Engineer: Which surface of the target, a DUF6879 domain-containing protein from Pilimelia anulata, does this 65-residue minibinder cover?

The target sequence is: MLHEVDRDEFVARYSAIEREWVHMELRDFYGVPGDFEAFAQWRRGEPVDNSYLDDWHALVSRLSGEGKSLRRIKVVCEPLGEYHRFSYETIDDIVRAGEPTRWCGRDKLTALRLPATDFYVLDQRTAMFLHYDGQGVVSKRLVTEDPELVRFCRAVFEDVWPLATDHHDYRPRI

The starting binder is: MSEKEIAKRILLKIHRALQDMSMGAYEIIILRAKKGKGPPEPTKELLKELKEAKKIVRELYKELS

Predicted structure:
Amino acid sequence: MLHEVDRDEFVARYSAIEREWVHMELRDFYGVPGDFEAFAQWRRGEPVDNSYLDDWHALVSRLSGEGKSLRRIKVVCEPLGEYHRFSYETIDDIVRAGEPTRWCGRDKLTALRLPATDFYVLDQRTAMFLHYDGQGVVSKRLVTEDPELVRFCRAVFEDVWPLATDHHDYRPRI
Amino acid sequence: MSEKEIAKRILLKIHRALQDMSMGAYEIIILRAKKGKGPPEPTKELLKELKEAKKIVRELYKELS
């Protein structure tokens, strides 16, 4: 059964993993209509203030240092839109901190069944979903421990992972 | 290229270098976590100082724009 949680509980859950997460991002645009400050700086060619990522960076560093596995897939339309060009340049620091990230062109997934939205699977026991409104802002966070949903999400991630390209080998068409 | 544009390119390089130093400090945090320990206090202080230095570089870049 899916149930809604707030941001703090969502964060607490992935912060408390015992062994691993897998994280699948399925959108070409997130979060801020037109002018998320870091994205706006990047668009202007300015030095980008990534300090909004400090807590995330510290978390990833701690978890990876503790030996936990943190894998991410970014499913994207190619050539990359502006948001993902920004993301491609920005995430190297997080990948180096210990969240290996692979990029997958959406065309490679034409016949694959996918969840409707971004998700985490934590410790092979919990699936968590981020739903977005029409402006790309998170509107709802759902959690489930239903074994069928957890296995489905995990299997999707594992099916896509070998089709995806490691961040440091990825050369995006722009 | 104008002196203004050269200075702005230099500031971008400085900002990137400061960010790379922050990454080094996070590597220390990772190594400590492998031993079951929290971040050393000097490492936390270094991250704080690097954050301030990056802010100053961004402010100077803005002044040249």
């Amino acid at each position: 059964m899916l149930h809604e949680v707030d941001r703090d509980e969502f964060v607490a859950r992935y912060s408390a993993i015992e062994r691993e997460w897998v994280h699948m991002e399925l959108r070409d645009f997130y979060g801020v209509p037109g002018d998320f400050e870091a994205f706006a700086q990047w668009r202007r060619g300015e030095p980008v203030d990534n300090s909004y990522l400090d807590d995330w960076h510290a978390l990833v560093s701690r978890l990876s240092g503790e030996g936990k596995s943190l894998r991410r897939i970014k499913v994207v339309c190619e050539p990359l839109g502006e948001y993902h060009r920004f993301s491609y340049e920005t995430i190297d620091d997080i990948v180096r901190a210990g969240e290996p990230t692979r990029w997958c062109g959406r065309d490679k997934l034409t016949a694959l069944r996918l969840p409707a939205t971004d998700f985490y699977v934590l410790d092979q026991r919990t699936a968590m979903f981020l739903h977005y409104d029409g402006q790309g802002v998170v509107s709802k966070r759902l959690v489930t421990e239903d074994p069928e949903l957890v296995r489905f999400c995990r299997a999707v991630f594992e099916d896509v992972w070998p089709l995806a390209t490691d961040h440091h080998d990825y050369r995006p068409r722009i | 290229m104008s002196e203004k544009e050269i200075a702005k390119r230099i500031l971008l390089k400085i900002h990137r270098a400061l960010q790379d130093m922050s990454m080094g400090a996070y590597e220390i945090i990772i190594l400590r976590a492998k031993k079951g320990k929290g971040p050393p206090e000097p490492t936390k202080e270094l991250l704080k100082e690097l954050k301030e230095a990056k802010k100053i570089v961004r402010e100077l870049y803005k002044e040249l724009s």

Analyst: It covers a target loop from G45 to D49, a helical stretch from S51 to E66, and a neighbouring helical patch of D93, R96 and A97. Binder helix 1 reaches all three regions, while helix 2 meets the loop and target D54. The structures and outcomes here are all computed, so each verdict reflects a prediction rather than a measurement. Every variant is compared with its parent, the best design so far.

Engineer: What happens with Y26H and E27M in helix 1?

Analyst: The pair is predicted to be strongly deleterious. In the parent, binder Y26 rests against target H57 and A58, and binder E27 forms a salt bridge with target R96. The variant cannot be placed reliably on the target. Either the smaller ring or the lost charge could be responsible.

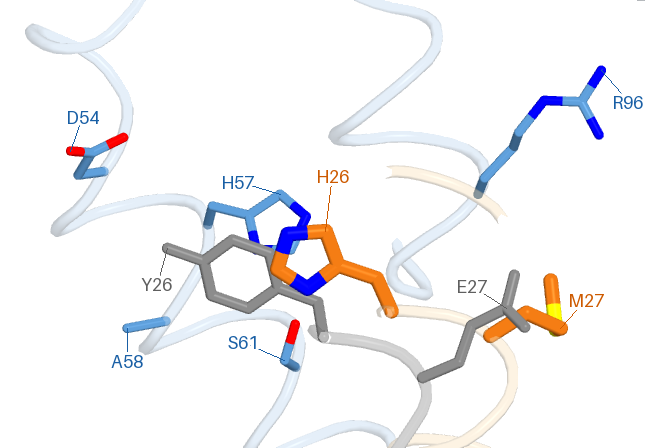
Y26H and E27M near target D54, H57, A58, S61 and R96, with old side chains in gray, new ones in orange and target residues in blue. In every panel, a dashed line is a polar contact in that particular model; the text follows the consensus of the predictions, so the two can differ.

Engineer: How about I30N in helix 1 with Y61F in helix 2?

Analyst: Together they are predicted to improve binding, and this variant becomes the parent. Binder I30 lies against target S61 and A97, whereas N30 touches S61 and G65 and hydrogen-bonds to the S61 backbone. Binder F61 loses the tyrosine's hydrogen bond to the target G45 backbone but stays against E46 and P47. Elsewhere, binder D20 gains a salt bridge with target R96, although like charges also draw closer there. Neither mutation can take the credit alone.

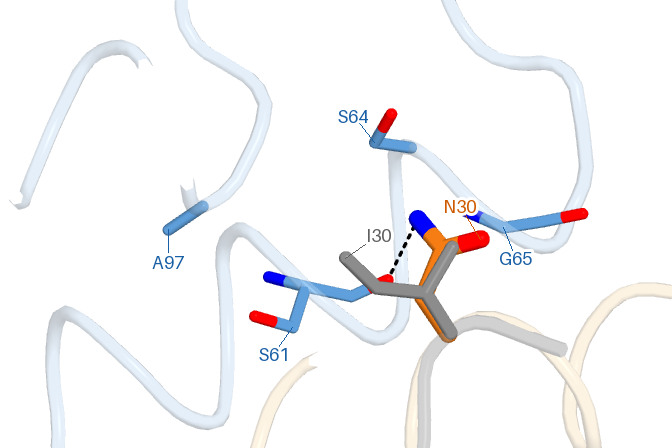
I30N with target S61, S64, G65 and A97.

Engineer: What does M23F do to that parent?

Analyst: It is much less likely to bind, by the model. Binder M23, in helix 1, spans target H57, D93 and R96, while phenylalanine reaches only D93. The salt bridges from binder R16 to target D93 and from binder D20 to target R96 also disappear. A rigid ring probably fits this site less well than a flexible chain.

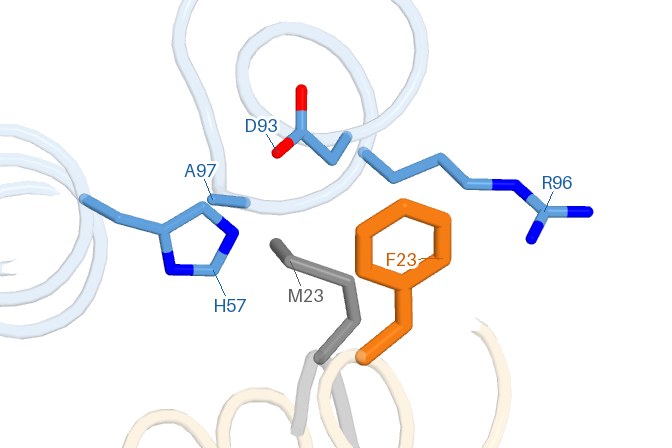
M23F with target H57, D93, R96 and A97.

Engineer: And D20Y, a turn earlier on the helix?

Analyst: That is predicted to impair binding severely. The aspartate pairs with target R96, whereas the tyrosine finds no lasting contact, and binder R16 loses its bridge to target D93. The acid seems worth keeping despite its proximity to the negative D93.

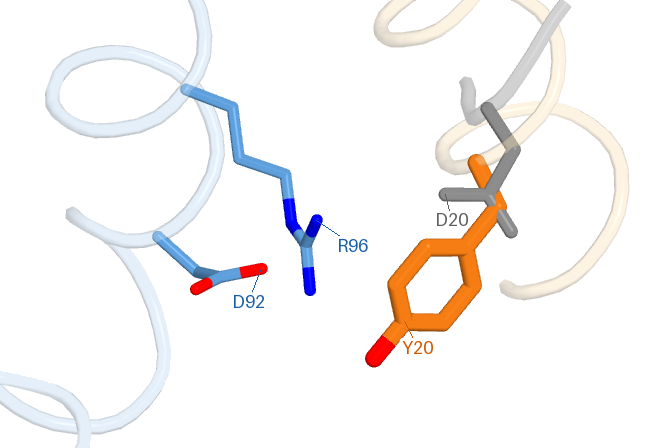
D20Y with target D92 and R96.

Engineer: How does A33K fare?

Analyst: The prediction is strongly deleterious. Binder A33, late in helix 1, sits against target R62 and G65, and lysine keeps only the G65 contact. A long, positive side chain may be unwelcome in a close fit beside an arginine.

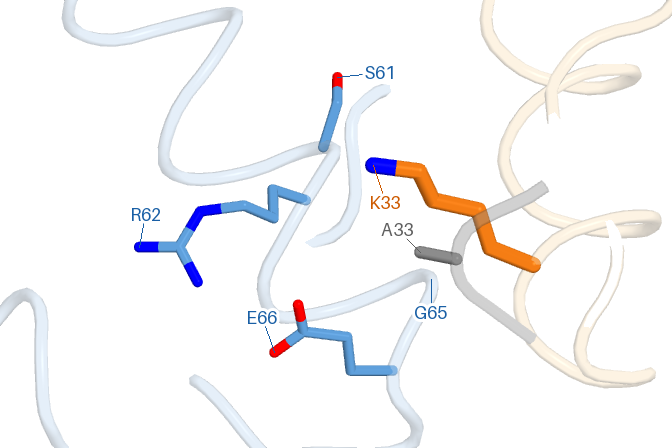
A33K with target S61, R62, G65 and E66.

Engineer: What about F61W?

Analyst: It is predicted to impair binding. Both rings lie against target E46 and P47, so the local contacts do not explain it. Farther away, binder N30 loses its hydrogen bond to target S61 and its contact with G65, while other helix 1 residues gain contacts. The larger ring may shift how the whole binder sits.

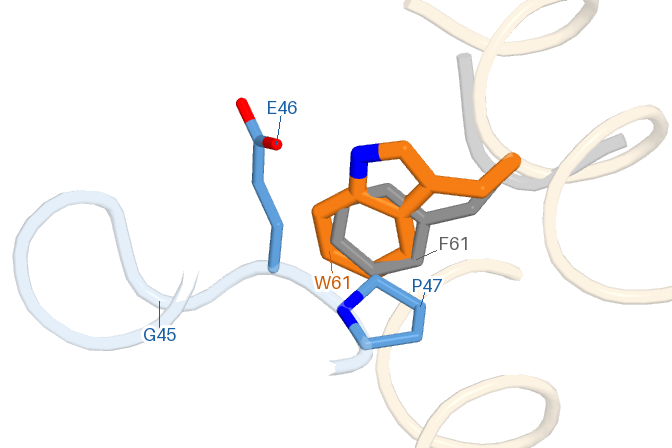
F61W with target G45, E46 and P47.

Engineer: Suppose M23F is combined with Y26F?

Analyst: By the model, that variant is far less likely to bind. Binder position 23 keeps target D93 and R96 but loses H57. Binder F26 gives up the tyrosine's hydrogen bond to the target D54 backbone, touches D54, H57 and A58, and makes a backbone hydrogen bond with S61. Binder R16 and Q19 both lose their bonds to target D93. Since M23F alone is heavily disfavored, it could account for this without any harm from Y26F.

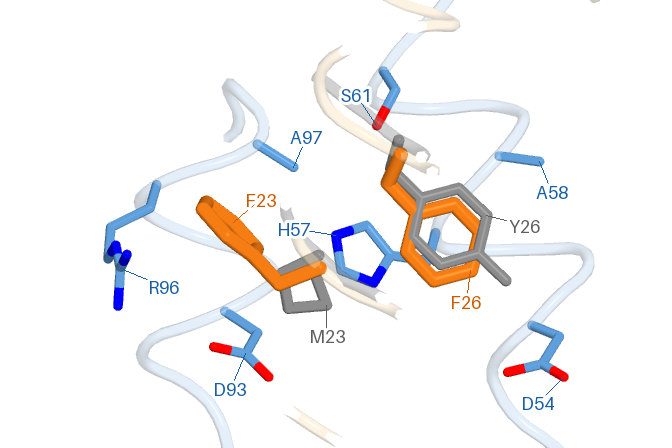
M23F and Y26F with target D54, H57, A58, S61, D93 and R96.

Engineer: What comes of N30V with F61N?

Analyst: A large loss of binding is predicted. In the parent, binder N30 bonds to the target S61 backbone, and binder F61 covers target E46 and P47. The variant has no dependable placement to compare. Valine's side chain cannot hydrogen-bond, and asparagine offers the proline no ring, so either mutation might contribute.

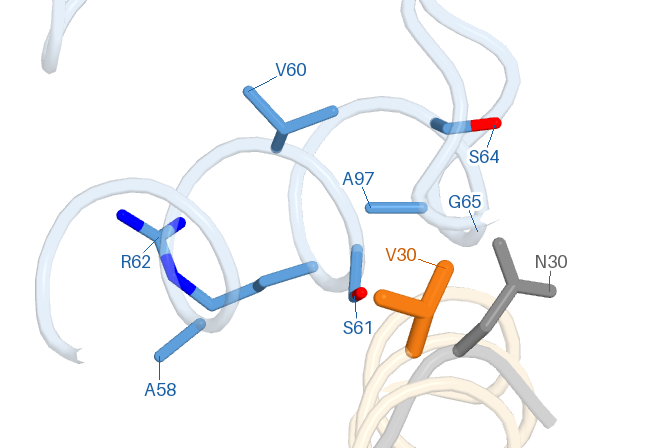
N30V, laid onto the parent's pose, near target S61, R62, S64, G65 and A97.

Engineer: And Q19N with M23Y?

Analyst: These are predicted to be highly deleterious. Binder Q19 hydrogen-bonds to target D93, but the shorter asparagine holds no stable contact. Binder Y23 keeps target D93 and R96 and adds a hydrogen bond to the R96 backbone, yet loses H57. Binder R16 also loses its salt bridge. The new bond evidently does not compensate, though the two mutations' effects cannot be separated.

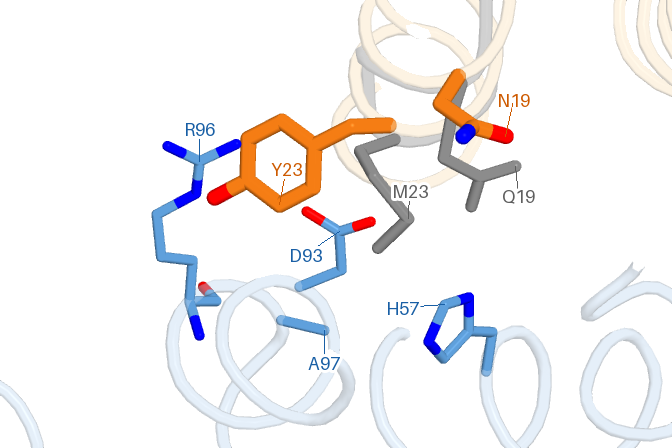
Q19N and M23Y with target H57, D93, R96 and A97.

Engineer: What is the effect of K34V?

Analyst: Predicted binding is sharply impaired. At this position late in helix 1, both lysine and valine touch target G65 and share a backbone-to-backbone hydrogen bond with it, so the contacts offer no explanation. Valine's weaker preference for helices or the lost charge might matter.

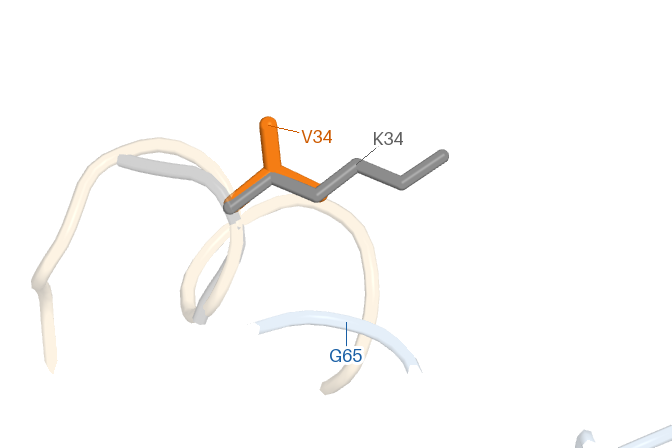
K34V with target G65.

Engineer: How do S22N and M23Y do together?

Analyst: They leave the design much less likely to bind, by the model. Neither serine nor asparagine at binder position 22 engages the target consistently. Of the methionine's partners, Y23 retains only target R96, and the salt bridges from binder R16 and D20 are gone. This again suggests that a ring suits position 23 poorly, although S22N may contribute.

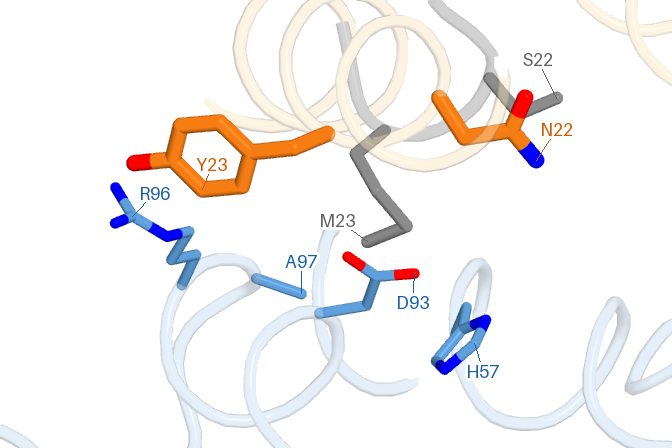
S22N and M23Y with target H57, D93, R96 and A97.

Engineer: Over on helix 2, what about R58T?

Analyst: It is predicted to be deleterious. Binder R58 lies along target P47 and D49 and forms a salt bridge with D49, while threonine only grazes Q41 and P47. Binder K51 also loses its bridge to target D54. Arginine's reach and charge appear to suit this acidic loop.

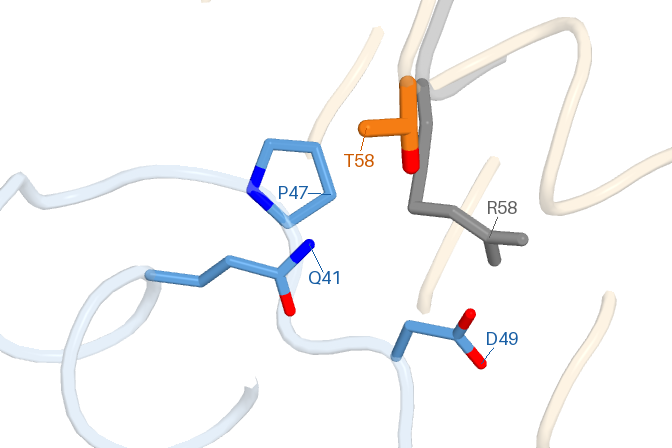
R58T with target Q41, P47 and D49.

Engineer: What does M23L give?

Analyst: The variant is less likely to bind, by the model, though the drop is smaller than with M23F. Leucine keeps target D93 but loses H57 and R96, and binder D20 no longer pairs with R96. Being hydrophobic seems insufficient here, and methionine's long, unbranched shape probably matters.

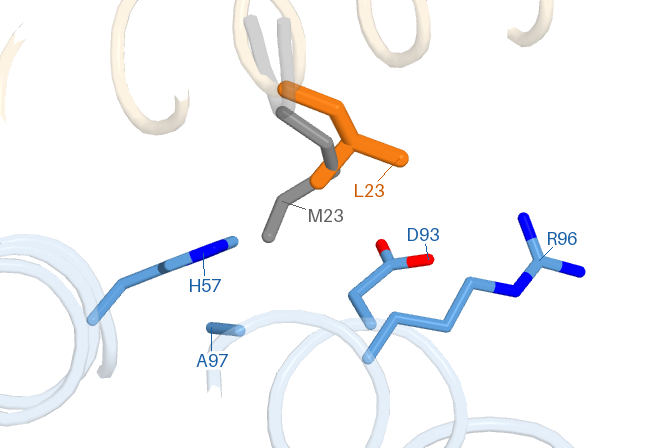
M23L with target H57, D93, R96 and A97.

Engineer: And Y26N with K34Y?

Analyst: That combination is predicted to impair binding greatly. Binder N26 keeps target H57 but loses A58 and the hydrogen bond to D54. Binder Y34 only brushes target G65, without the backbone bond that lysine has, and the salt bridge from binder R16 disappears. Both mutated sites lose contact, so neither can be singled out.

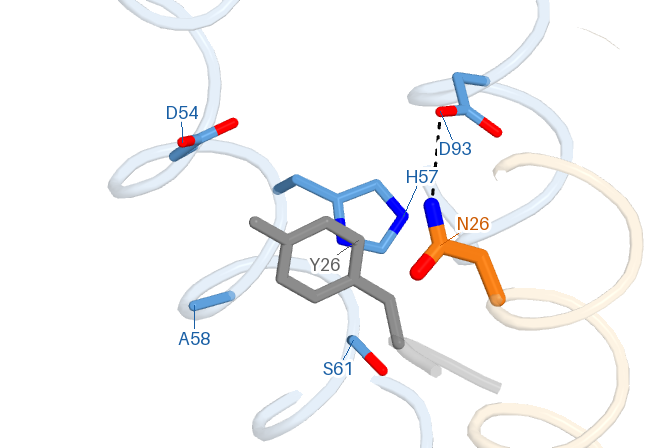
Y26N with target D54, H57, A58, S61 and D93.

Engineer: How does Y26W compare with the parent?

Analyst: The mutation is predicted to be deleterious. Tyrosine touches target H57 and A58 and bonds to the D54 backbone, whereas tryptophan sits against A58 and S61. Binder N30 also loses its hydrogen bond to target S61. The bulkier ring may settle farther along the target helix and disturb its neighbour.

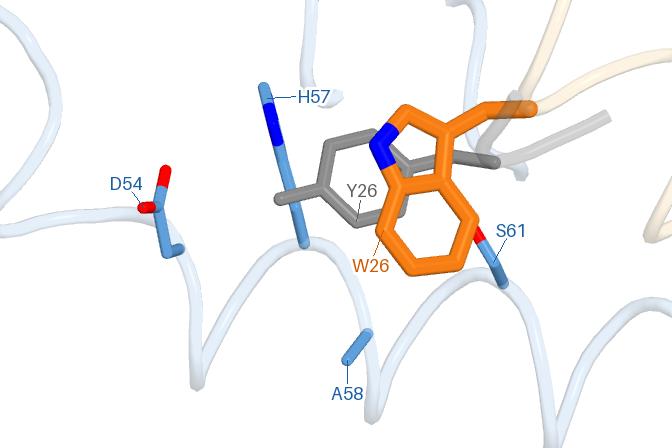
Y26W with target D54, H57, A58 and S61.

Engineer: What about N30D?

Analyst: By the model, binding becomes far less likely. Binder N30 hydrogen-bonds to the target S61 backbone, and with aspartate no trustworthy arrangement of the complex emerges. The two side chains are similar in size, but aspartate cannot donate a hydrogen bond to a backbone carbonyl and brings a charge that is costly to bury. Either difference is a plausible cause.

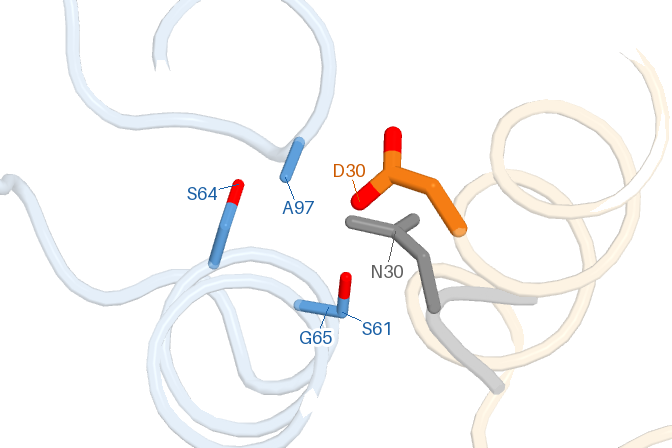
N30D with target S61, S64, G65 and A97.

Engineer: And Y26F on its own?

Analyst: It is predicted to be beneficial, and the variant becomes the parent. The hydroxyl's bond to the target D54 backbone goes, but F26 rests against D54, H57 and A58 and makes a backbone hydrogen bond with S61. Binder I29 gains contact with target A58, and binder K51 trades its bridge to target D54 for contact with S51. The plain ring may seat better on this helix. This also points to M23F as the problem when the two are combined.

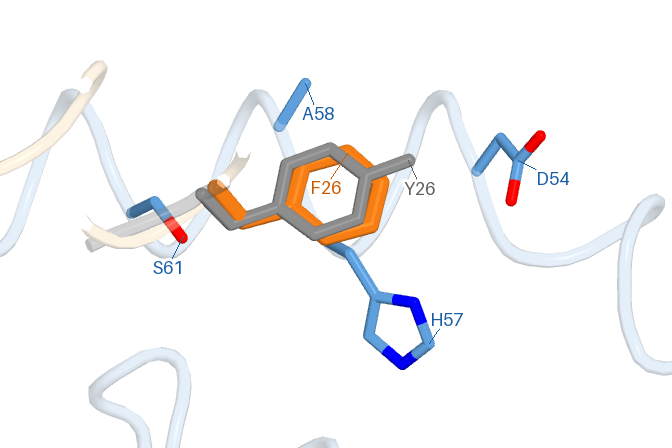
Y26F with target D54, H57, A58 and S61.

Engineer: What does L12K do in helix 1?

Analyst: It is predicted to be neutral, so the parent keeps its leucine. Binder L12 touches target E46 and P47, while lysine keeps P47 and hydrogen-bonds to the G45 backbone. The bridge from binder D20 to target R96 is lost, so gains and losses may roughly cancel.

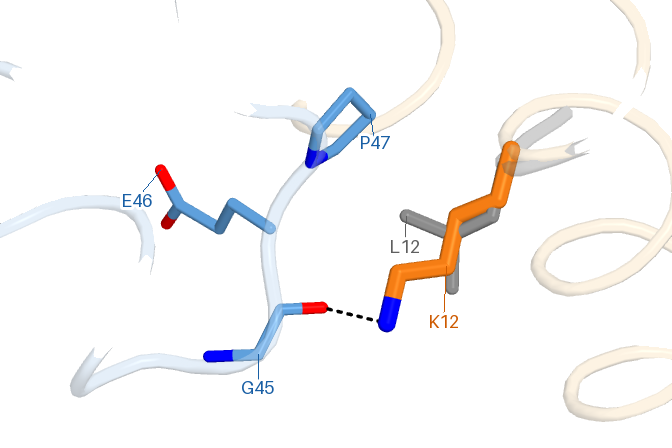
L12K with target G45, E46 and P47.

Engineer: Which design is best overall?

Analyst: The one carrying I30N, Y61F and Y26F. By the model, it is far more likely to bind than the starting design, and its interface is predicted with confidence.

Its sequence is: MSEKEIAKRILLKIHRALQDMSMGAFEIINLRAKKGKGPPEPTKELLKELKEAKKIVRELFKELS

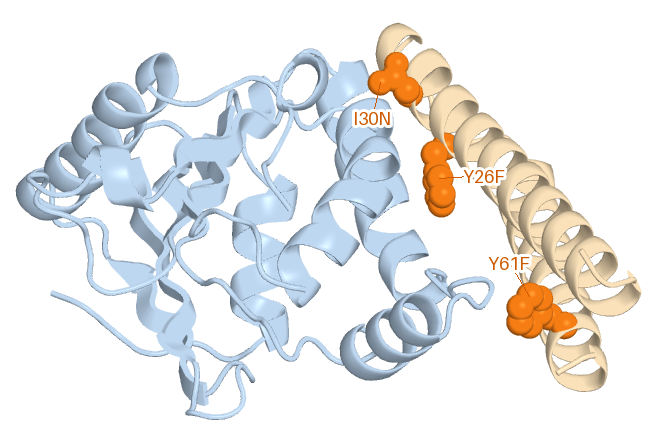
The whole final complex, with the target in pale blue, the binder in pale orange and side chains that differ from the start as orange spheres.

Engineer: So what does this target want from a binder?

Analyst: In the middle of helix 1, the predictions favor a flexible methionine at binder position 23, spanning target H57, D93 and R96, and phenylalanine at 26, against target D54, H57 and A58. Nearby, binder R16, Q19 and D20 supply charged and polar partners for target D93 and R96. Toward target S61 and G65, they favor a neutral hydrogen-bond donor at binder position 30, a small residue at 33 and lysine retained at 34. At the target loop, they favor binder R58 for its reach to D49 and a single aromatic ring at binder position 61, while position 12 accepts leucine or lysine.

The predictions argue against rings or leucine at binder position 23, tryptophan at 26 or 61, aspartate at 30, lysine at 33 and valine at 34, and against trading the charged D20 or R58 for tyrosine or threonine, respectively.